A minibinder against a DUF2513 domain-containing protein

The surface that the binder covers on this DUF2513 domain-containing protein is built mostly from helices and loops, and it mixes acidic side chains with aromatic and aliphatic ones. The binder, 65 residues long, lays its second and third helices across it. All structures and binding outcomes here come from a predictive model, and none has been measured.

Target sequence: MSEREYWMRVISDFYLIGEEDLFFLNDLIGLVSYDENDNFLDKSSEKRIDHAIFLANYLLSTGDFEAGVTVASSAKGVGYVKFDGDIKIYFDLIRKDVRANGLDDFETGFRYWISKIKGRRMNSIPPVSLRDLFEN

Starting binder sequence: MELTKEEVAELVREQLGDNPDMLELFRKSMSLYYFGAERRGTDIFTPRESSHAVSTIEKIRKYFA

Structure prediction before any mutation:
């Protein structure tokens, strides 16, 4: 599979699945850690977070996705709340939490998520590679 | 390593038990990969998908331990 075909499929899957499920930071980090041939990429932790944030920002910039946070409550279990502030603050919180707690921290990896806005459909050509996202 | 859907389900039962919050977090985190396996017409996860499943189970288990 070519790199272009791979990333077109990844973006398409976000649209197909997205109304029913959330895409956690943990999941985005996993996606950017492998190439189109399932080889694990030799990236620093800082590059993995940079690339995960760029993917999230791409999705949000379409206008078809929203960002959110996970809220734990001892009385009610786990809740999912939309983030309605400045998205730059959202990404700064992610970077701060990763620097403080590490890339493998459970709370950091599951605190932040992206979800598709109900009814939105893919209207633009997806990027052919993560490099194209980062080189914009 | 390539795990099947059944092997992943067995790991989930062994490591996470029947805690509904743990199970929901795992299912949501794997949704892309279950969808991908279904599209490929297989019950076998790729090495990437298998590694994600194992890592996610361990993260959830450690947090709730």
């Amino acid at each position: 599979m070519s790199e272009r075909e791979y990333w077109m499929r990844v973006i398409s899957d976000f649209y197909l699945i997205g109304e029913e499920d959330l895409f956690f930071l943990n999941d985005l980090i996993g996606l950017v850690s492998y190439d189109e041939n399932d080889n694990f990429l030799d990236k620093s932790s800082e590059k993995r977070i940079d690339h995960a944030i760029f993917l999230a920002n791409y999705l949000l910039s379409t206008g078809d996705f929203e960002a959110g946070v996970t809220v734990a409550s001892s009385a009610k279990g786990v809740g999912y709340v939309k983030f309605d502030g400045d998205i730059k603050i959202y990404f700064d919180l992610i970077r701060k939490d990763v620097r403080a707690n590490g890339l493998d921290d459970f709370e950091t990896g599951f605190r932040y998520w992206i979800s598709k806005i109900k009814g939105r459909r893919m209207n633009s050509i997806p990027p052919v590679s993560l490099r194209d996202l980062f080189e914009n | 390593m390539e795990l099947t859907k059944e092997e992943v389900a067995e790991l989930v039962r062994e490591q996470l038990g029947d805690n509904p919050d743990m199970l929901e977090l795992f299912r949501k985190s794997m949704s892309l990969y279950y969808f991908g396996a279904e599209r490929r017409g297989t019950d076998i996860f790729t090495p990437r998908e298998s590694s994600h499943a194992v890592s996610t189970i361990e993260k959830i288990r450690k947090y709730f331990a």

Each variant makes one swap in the parent sequence, meaning the best design so far, and is compared with it. A swap is carried forward only when its variant becomes the new parent.

Swapping tyrosine 63 to phenylalanine, in the binder's third helix, leaves predicted affinity about the same, and the parent stands. The tyrosine lies against target Phe106 and Glu107, while the phenylalanine keeps Glu107 and trades Phe106 for Ala72. The hydroxyl seems to add little in this setting.

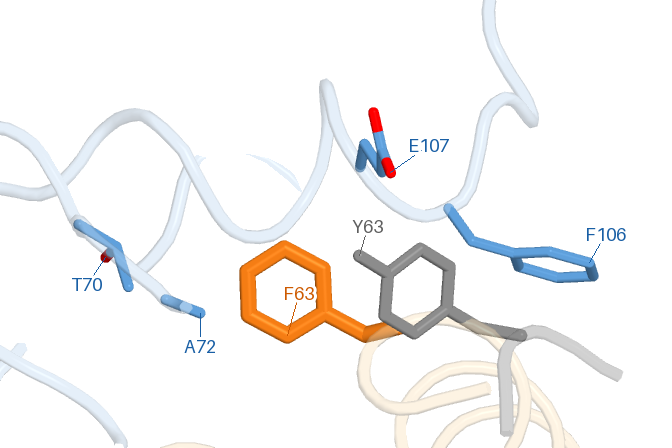
Tyrosine 63 (gray) to phenylalanine (orange), with target Thr70, Ala72, Phe106 and Glu107 in blue. The close-ups each come from a single predicted structure, whose polar contacts are dashed; the text follows the consensus of the predictions, so the two can differ.

Changing glycine 36 to methionine, in the second helix, is predicted to strengthen binding, and this variant becomes the parent sequence. Glycine has no consistent partner, whereas methionine grazes target Val10, Asp13 and Leu31. Binder Tyr33 also meets target Leu31, and binder Arg48 gains a hydrogen bond to the backbone of target Asp35. Because methionine's own contacts are light, some of the benefit may come from replacing a flexible glycine with a good helix former.

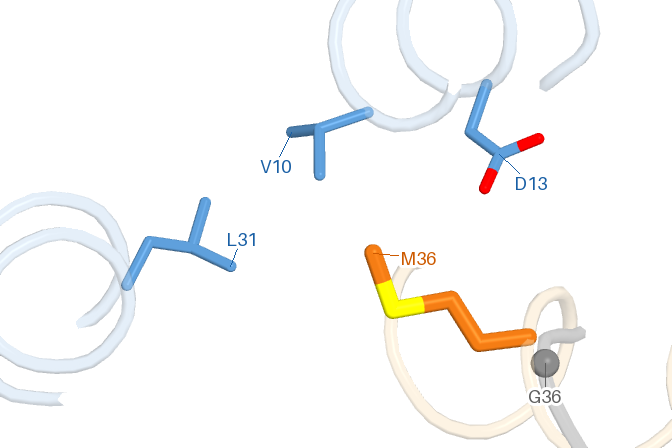
Glycine 36 to methionine, with target Val10, Asp13 and Leu31.

With the swap of arginine 39 to glutamate, further along that helix, predicted affinity decreases. Arginine forms a salt bridge with target Asp13, although it also rests against the positive target Arg9. Glutamate gains no pairing with Arg9 and sets a negative charge near Asp13, which suggests that the aspartate decides which charge suits this position.

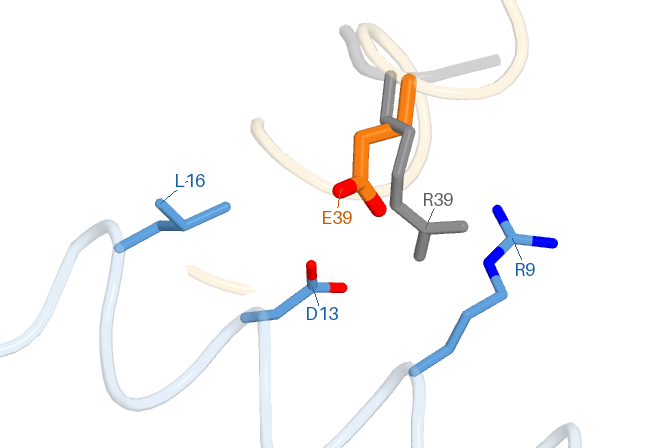
Arginine 39 to glutamate, with target Arg9, Asp13 and Leu16.

The variant that takes serine 31 to aspartate, also in the second helix, ranks worse. Both residues sit against target Asp21, but the new one brings a like charge and probably repels it. Binder Arg48 also loses its bond to the backbone of target Asp35.

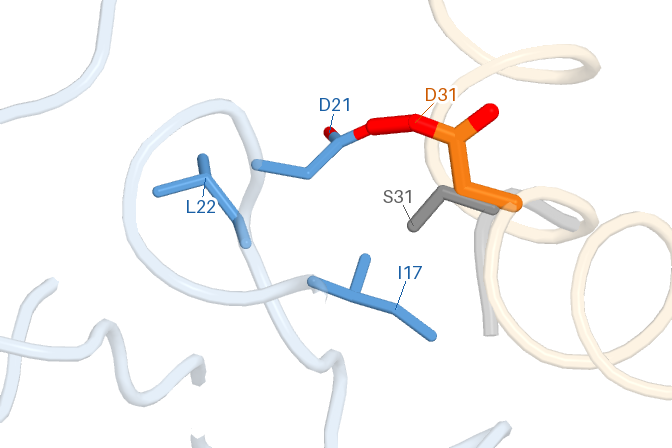
Serine 31 to aspartate, beside target Ile17, Asp21 and Leu22.

One helical turn away, phenylalanine 35 to glutamate is predicted to weaken binding. The ring covers target Asp13, Leu16 and Ile17. Glutamate still reaches Leu16 and Ile17, but its carboxylate is likely a poor match both for these nonpolar neighbors and for the nearby charge of Asp13.

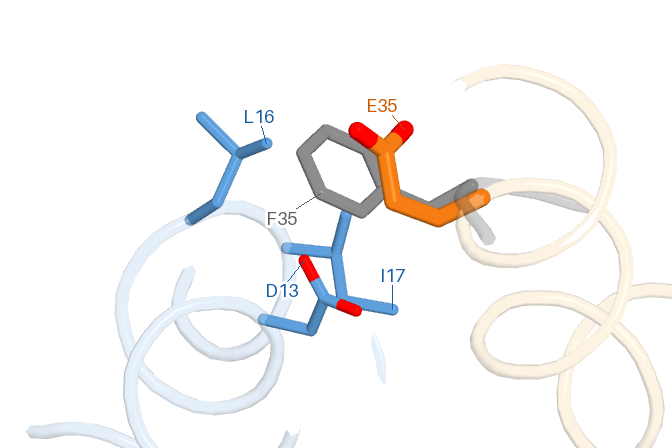
Phenylalanine 35 to glutamate, with target Asp13, Leu16 and Ile17.

Predicted affinity decreases on swapping serine 29 to alanine in the second helix. Alanine preserves the contacts with target Phe24 and Phe110 but cannot make the serine's hydrogen bond to target Asp27. The hydroxyl therefore appears to be the useful part of this small side chain.

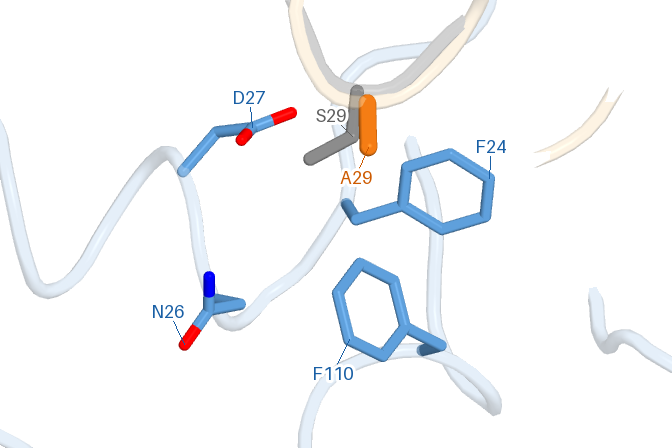
Serine 29 to alanine, with target Phe24, Asn26, Asp27 and Phe110.

At the start of the third helix, proline 47 to asparagine gives a variant that is predicted to bind far more tightly, and it becomes the parent sequence. Proline makes no lasting contact with the target. Asparagine settles against target Asp38 and forms both side-chain and backbone hydrogen bonds with it. Next door, binder Arg48 gives up its salt bridge to Asp38, but now leans on target Tyr6 and bonds to the backbone of target Leu31. Proline has neither a backbone NH nor a polar side chain, so the gain plausibly comes from offering hydrogen-bond donors to this acidic loop.

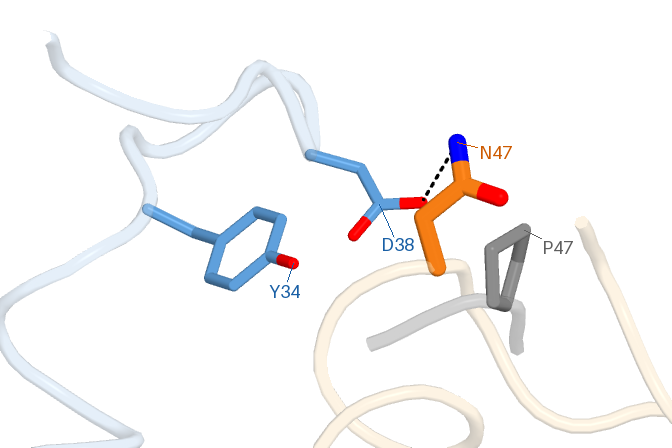
Proline 47 to asparagine, with target Tyr34 and Asp38.

Changing histidine 52 to arginine, in the third helix, is predicted to weaken binding greatly. Histidine fits against target Asn26 and Asp27 and hydrogen-bonds to the latter. The variant cannot be placed reliably on the target, so there are no new contacts to explain the result. Arginine may be too long for the site, despite its complementary charge.

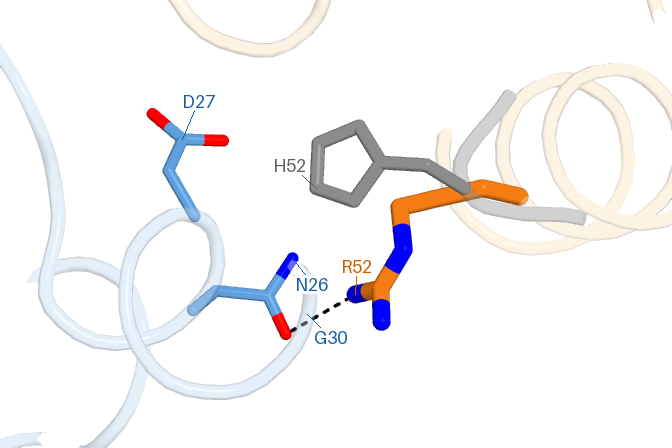
Histidine 52 to arginine, with target Asn26, Asp27 and Gly30.

Serine 29 to alanine, now made in the parent carrying Asn47, ranks far worse. Here the serine hydrogen-bonds to target Asn26 as well as Asp27, and alanine retains only the contact with target Phe110. Binder Lys28 also loses its salt bridge to target Asp21. The heavier penalty is consistent with a hydroxyl that does more work in this parent.

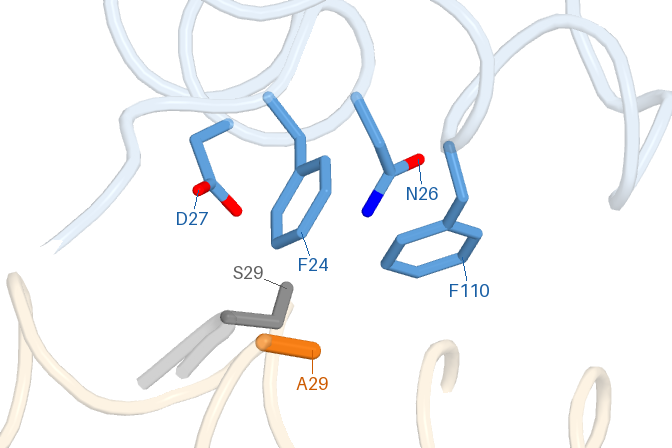
Serine 29 to alanine, among target Phe24, Asn26, Asp27 and Phe110.

When the swap is methionine 36 to arginine, predicted affinity decreases sharply. A nonpolar contact with target Val10 gives way to a salt bridge with target Asp13. Meanwhile binder Leu32 gains target Ile17 but loses Phe14, and binder Leu25 parts from target Phe110. The new charge pair apparently cannot repay the disturbance to the surrounding hydrophobic packing.

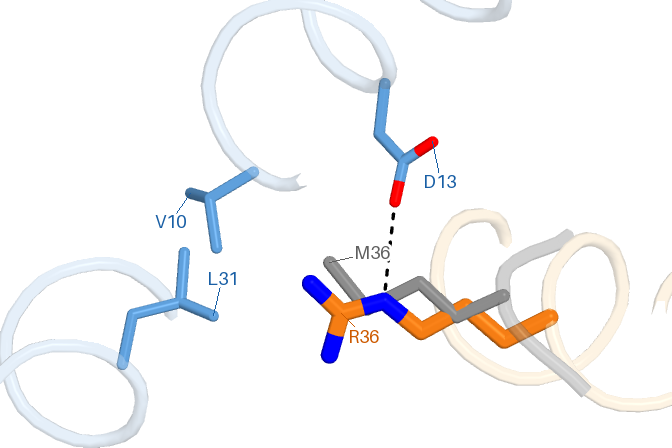
Methionine 36 to arginine, with target Val10, Asp13 and Leu31.

A variant changing serine 31 to tryptophan is predicted to bind far more weakly. The indole lies on target Ile17, where serine met Asp21, and binder Leu25 and Leu32 lose touch with target Phe24 and Asp13, respectively. Taken with the aspartate variant, this suggests that the position suits a small, uncharged residue.

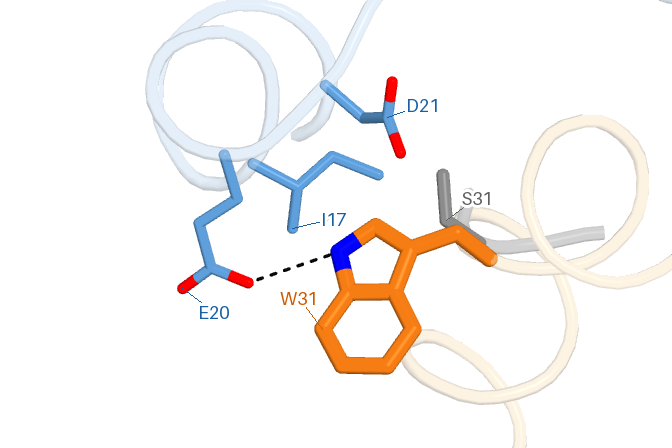
Serine 31 to tryptophan, with target Ile17, Glu20 and Asp21.

With phenylalanine 35 to histidine, predicted affinity increases, and the swap joins the parent sequence. Histidine keeps the ring contacts with target Asp13, Leu16 and Ile17 and adds a hydrogen bond to Asp13. Neighboring contacts shift too, with binder Met36 moving from target Val10 to Leu31. A polar ring seems to serve both the nonpolar and the acidic parts of this patch, which neither phenylalanine nor glutamate can do.

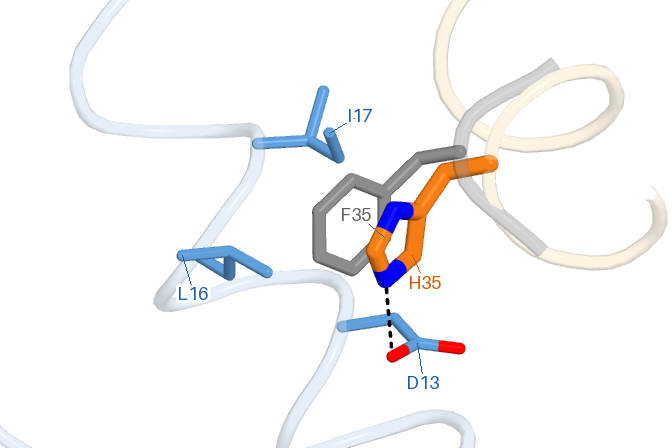
Phenylalanine 35 to histidine, with target Asp13, Leu16 and Ile17.

Swapping asparagine 47 to histidine is predicted to weaken binding. Histidine retains the contact with target Tyr34 and the backbone hydrogen bond to target Asp38, but loses the side-chain bond and close fit to that aspartate. Binder Thr46 and Arg48 form new polar contacts with Asp38, seemingly without making up the difference. The advantage of asparagine thus appears to go beyond the removal of proline.

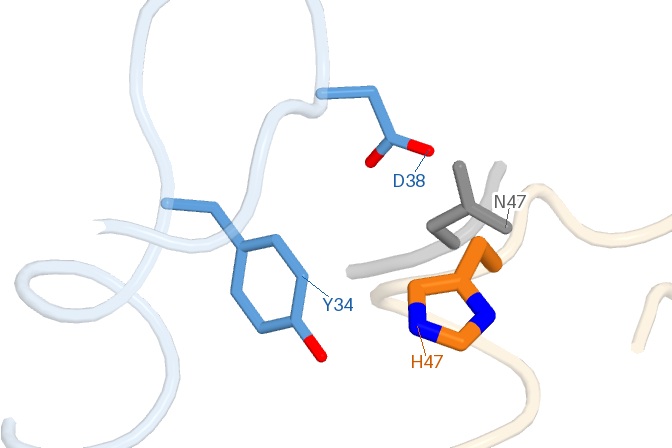
Asparagine 47 to histidine, with target Tyr34 and Asp38.

In the second helix, arginine 27 to valine ranks far worse. Arginine forms a salt bridge with target Asp21, while the short, neutral valine finds no regular partner. Binder Lys28 loses its own bridge to Asp21, and binder Leu25 leaves target Phe24 and Phe110, so the arginine may help hold this whole stretch in place.

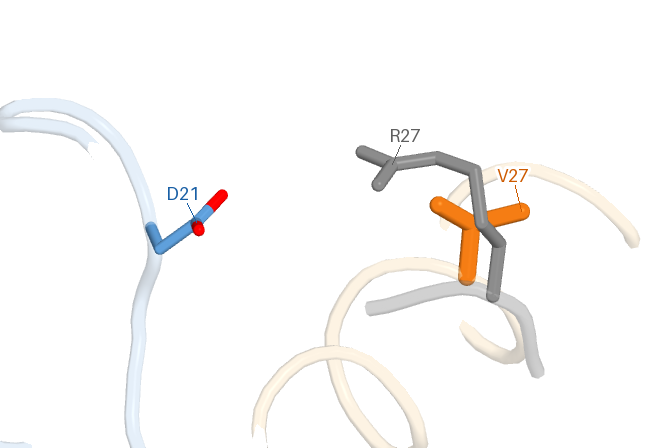
Arginine 27 to valine, with target Asp21.

Arginine 39 to glutamate, made this time in the parent carrying His35, is predicted to weaken binding severely. Again the salt bridge to target Asp13 is replaced by neighboring negative charges, and binder His35 also slips off target Leu16. Disturbing the histidine, which shares Asp13 as a partner, may account for the greater cost.

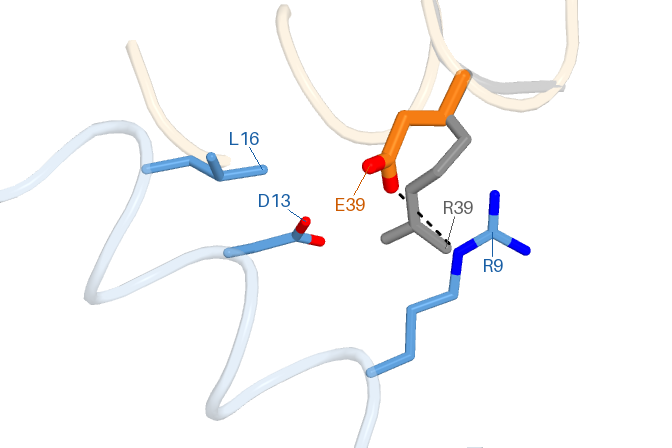
Arginine 39 to glutamate, near target Arg9, Asp13 and Leu16.

The variant with leucine 32 changed to tyrosine, in the second helix, is predicted to bind much more weakly. Leucine nests among target Asp13, Phe14, Ile17, Phe23 and Leu31. Tyrosine loses Phe14 and Phe23, and binder Ser29 loses its bond to target Asn26. The larger, hydroxyl-tipped ring probably cannot seat itself in this mostly hydrophobic pocket.

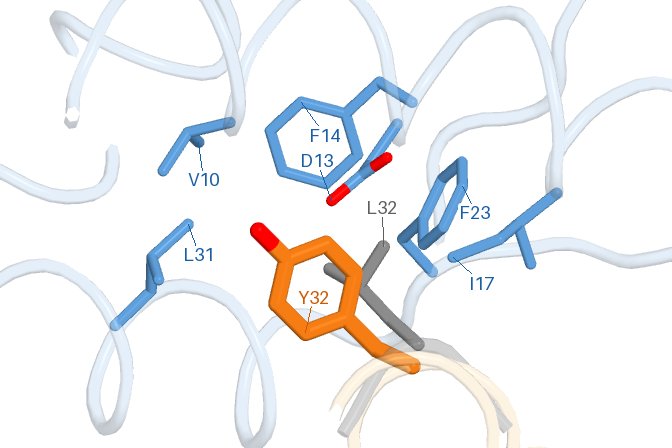
Leucine 32 to tyrosine, with target Val10, Asp13, Phe14, Ile17, Phe23 and Leu31.

The best design overall combines glycine 36 to methionine, proline 47 to asparagine and phenylalanine 35 to histidine. It is predicted to bind far more tightly than the starting binder, and its interface is modelled with confidence.

Final binder sequence: MELTKEEVAELVREQLGDNPDMLELFRKSMSLYYHMAERRGTDIFTNRESSHAVSTIEKIRKYFA

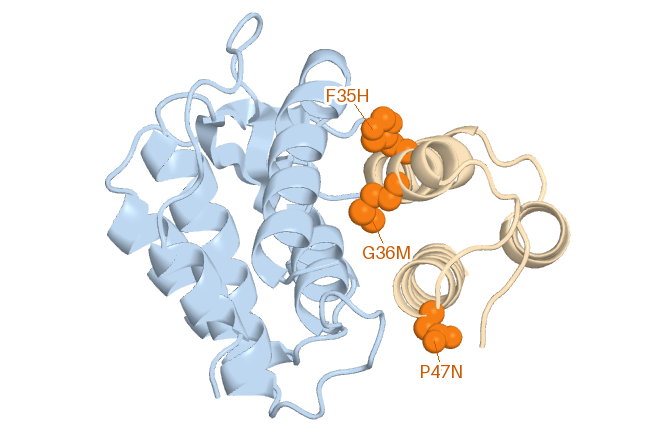
The whole final complex, with the target in pale blue, the binder in pale orange and the side chains that differ from the start as orange spheres.

Against this target, the predictions favor a binder that fits the hydrophobic patches closely and gives the surrounding aspartates hydrogen-bond donors or positive partners. On the binder's second helix, that means leucine at 32 for the pocket lined by target Phe14 and Phe23, methionine at 36 beside it, and a small neutral residue at 31. The favored polar pairs are binder Arg27 with target Asp21, binder Ser29 and His52 with target Asn26 and Asp27, binder His35 and Arg39 with target Asp13, and binder Asn47 with target Asp38. Binder position 63 accepts either tyrosine or phenylalanine. Binder Leu25, Lys28, Tyr33, Arg48 and Lys59 also take part in the modelled interface, though no variant tests them directly.

The predictions disfavor acidic residues at binder positions 31, 35 and 39, bulky aromatics at 31 and 32, and loss of the hydroxyl at 29 or the arginine at 27. Positive charge alone is not enough for this acidic surface, since arginine at 36 or 52 is expected to weaken binding greatly. A side chain has to suit the shape of its site as well as the charge.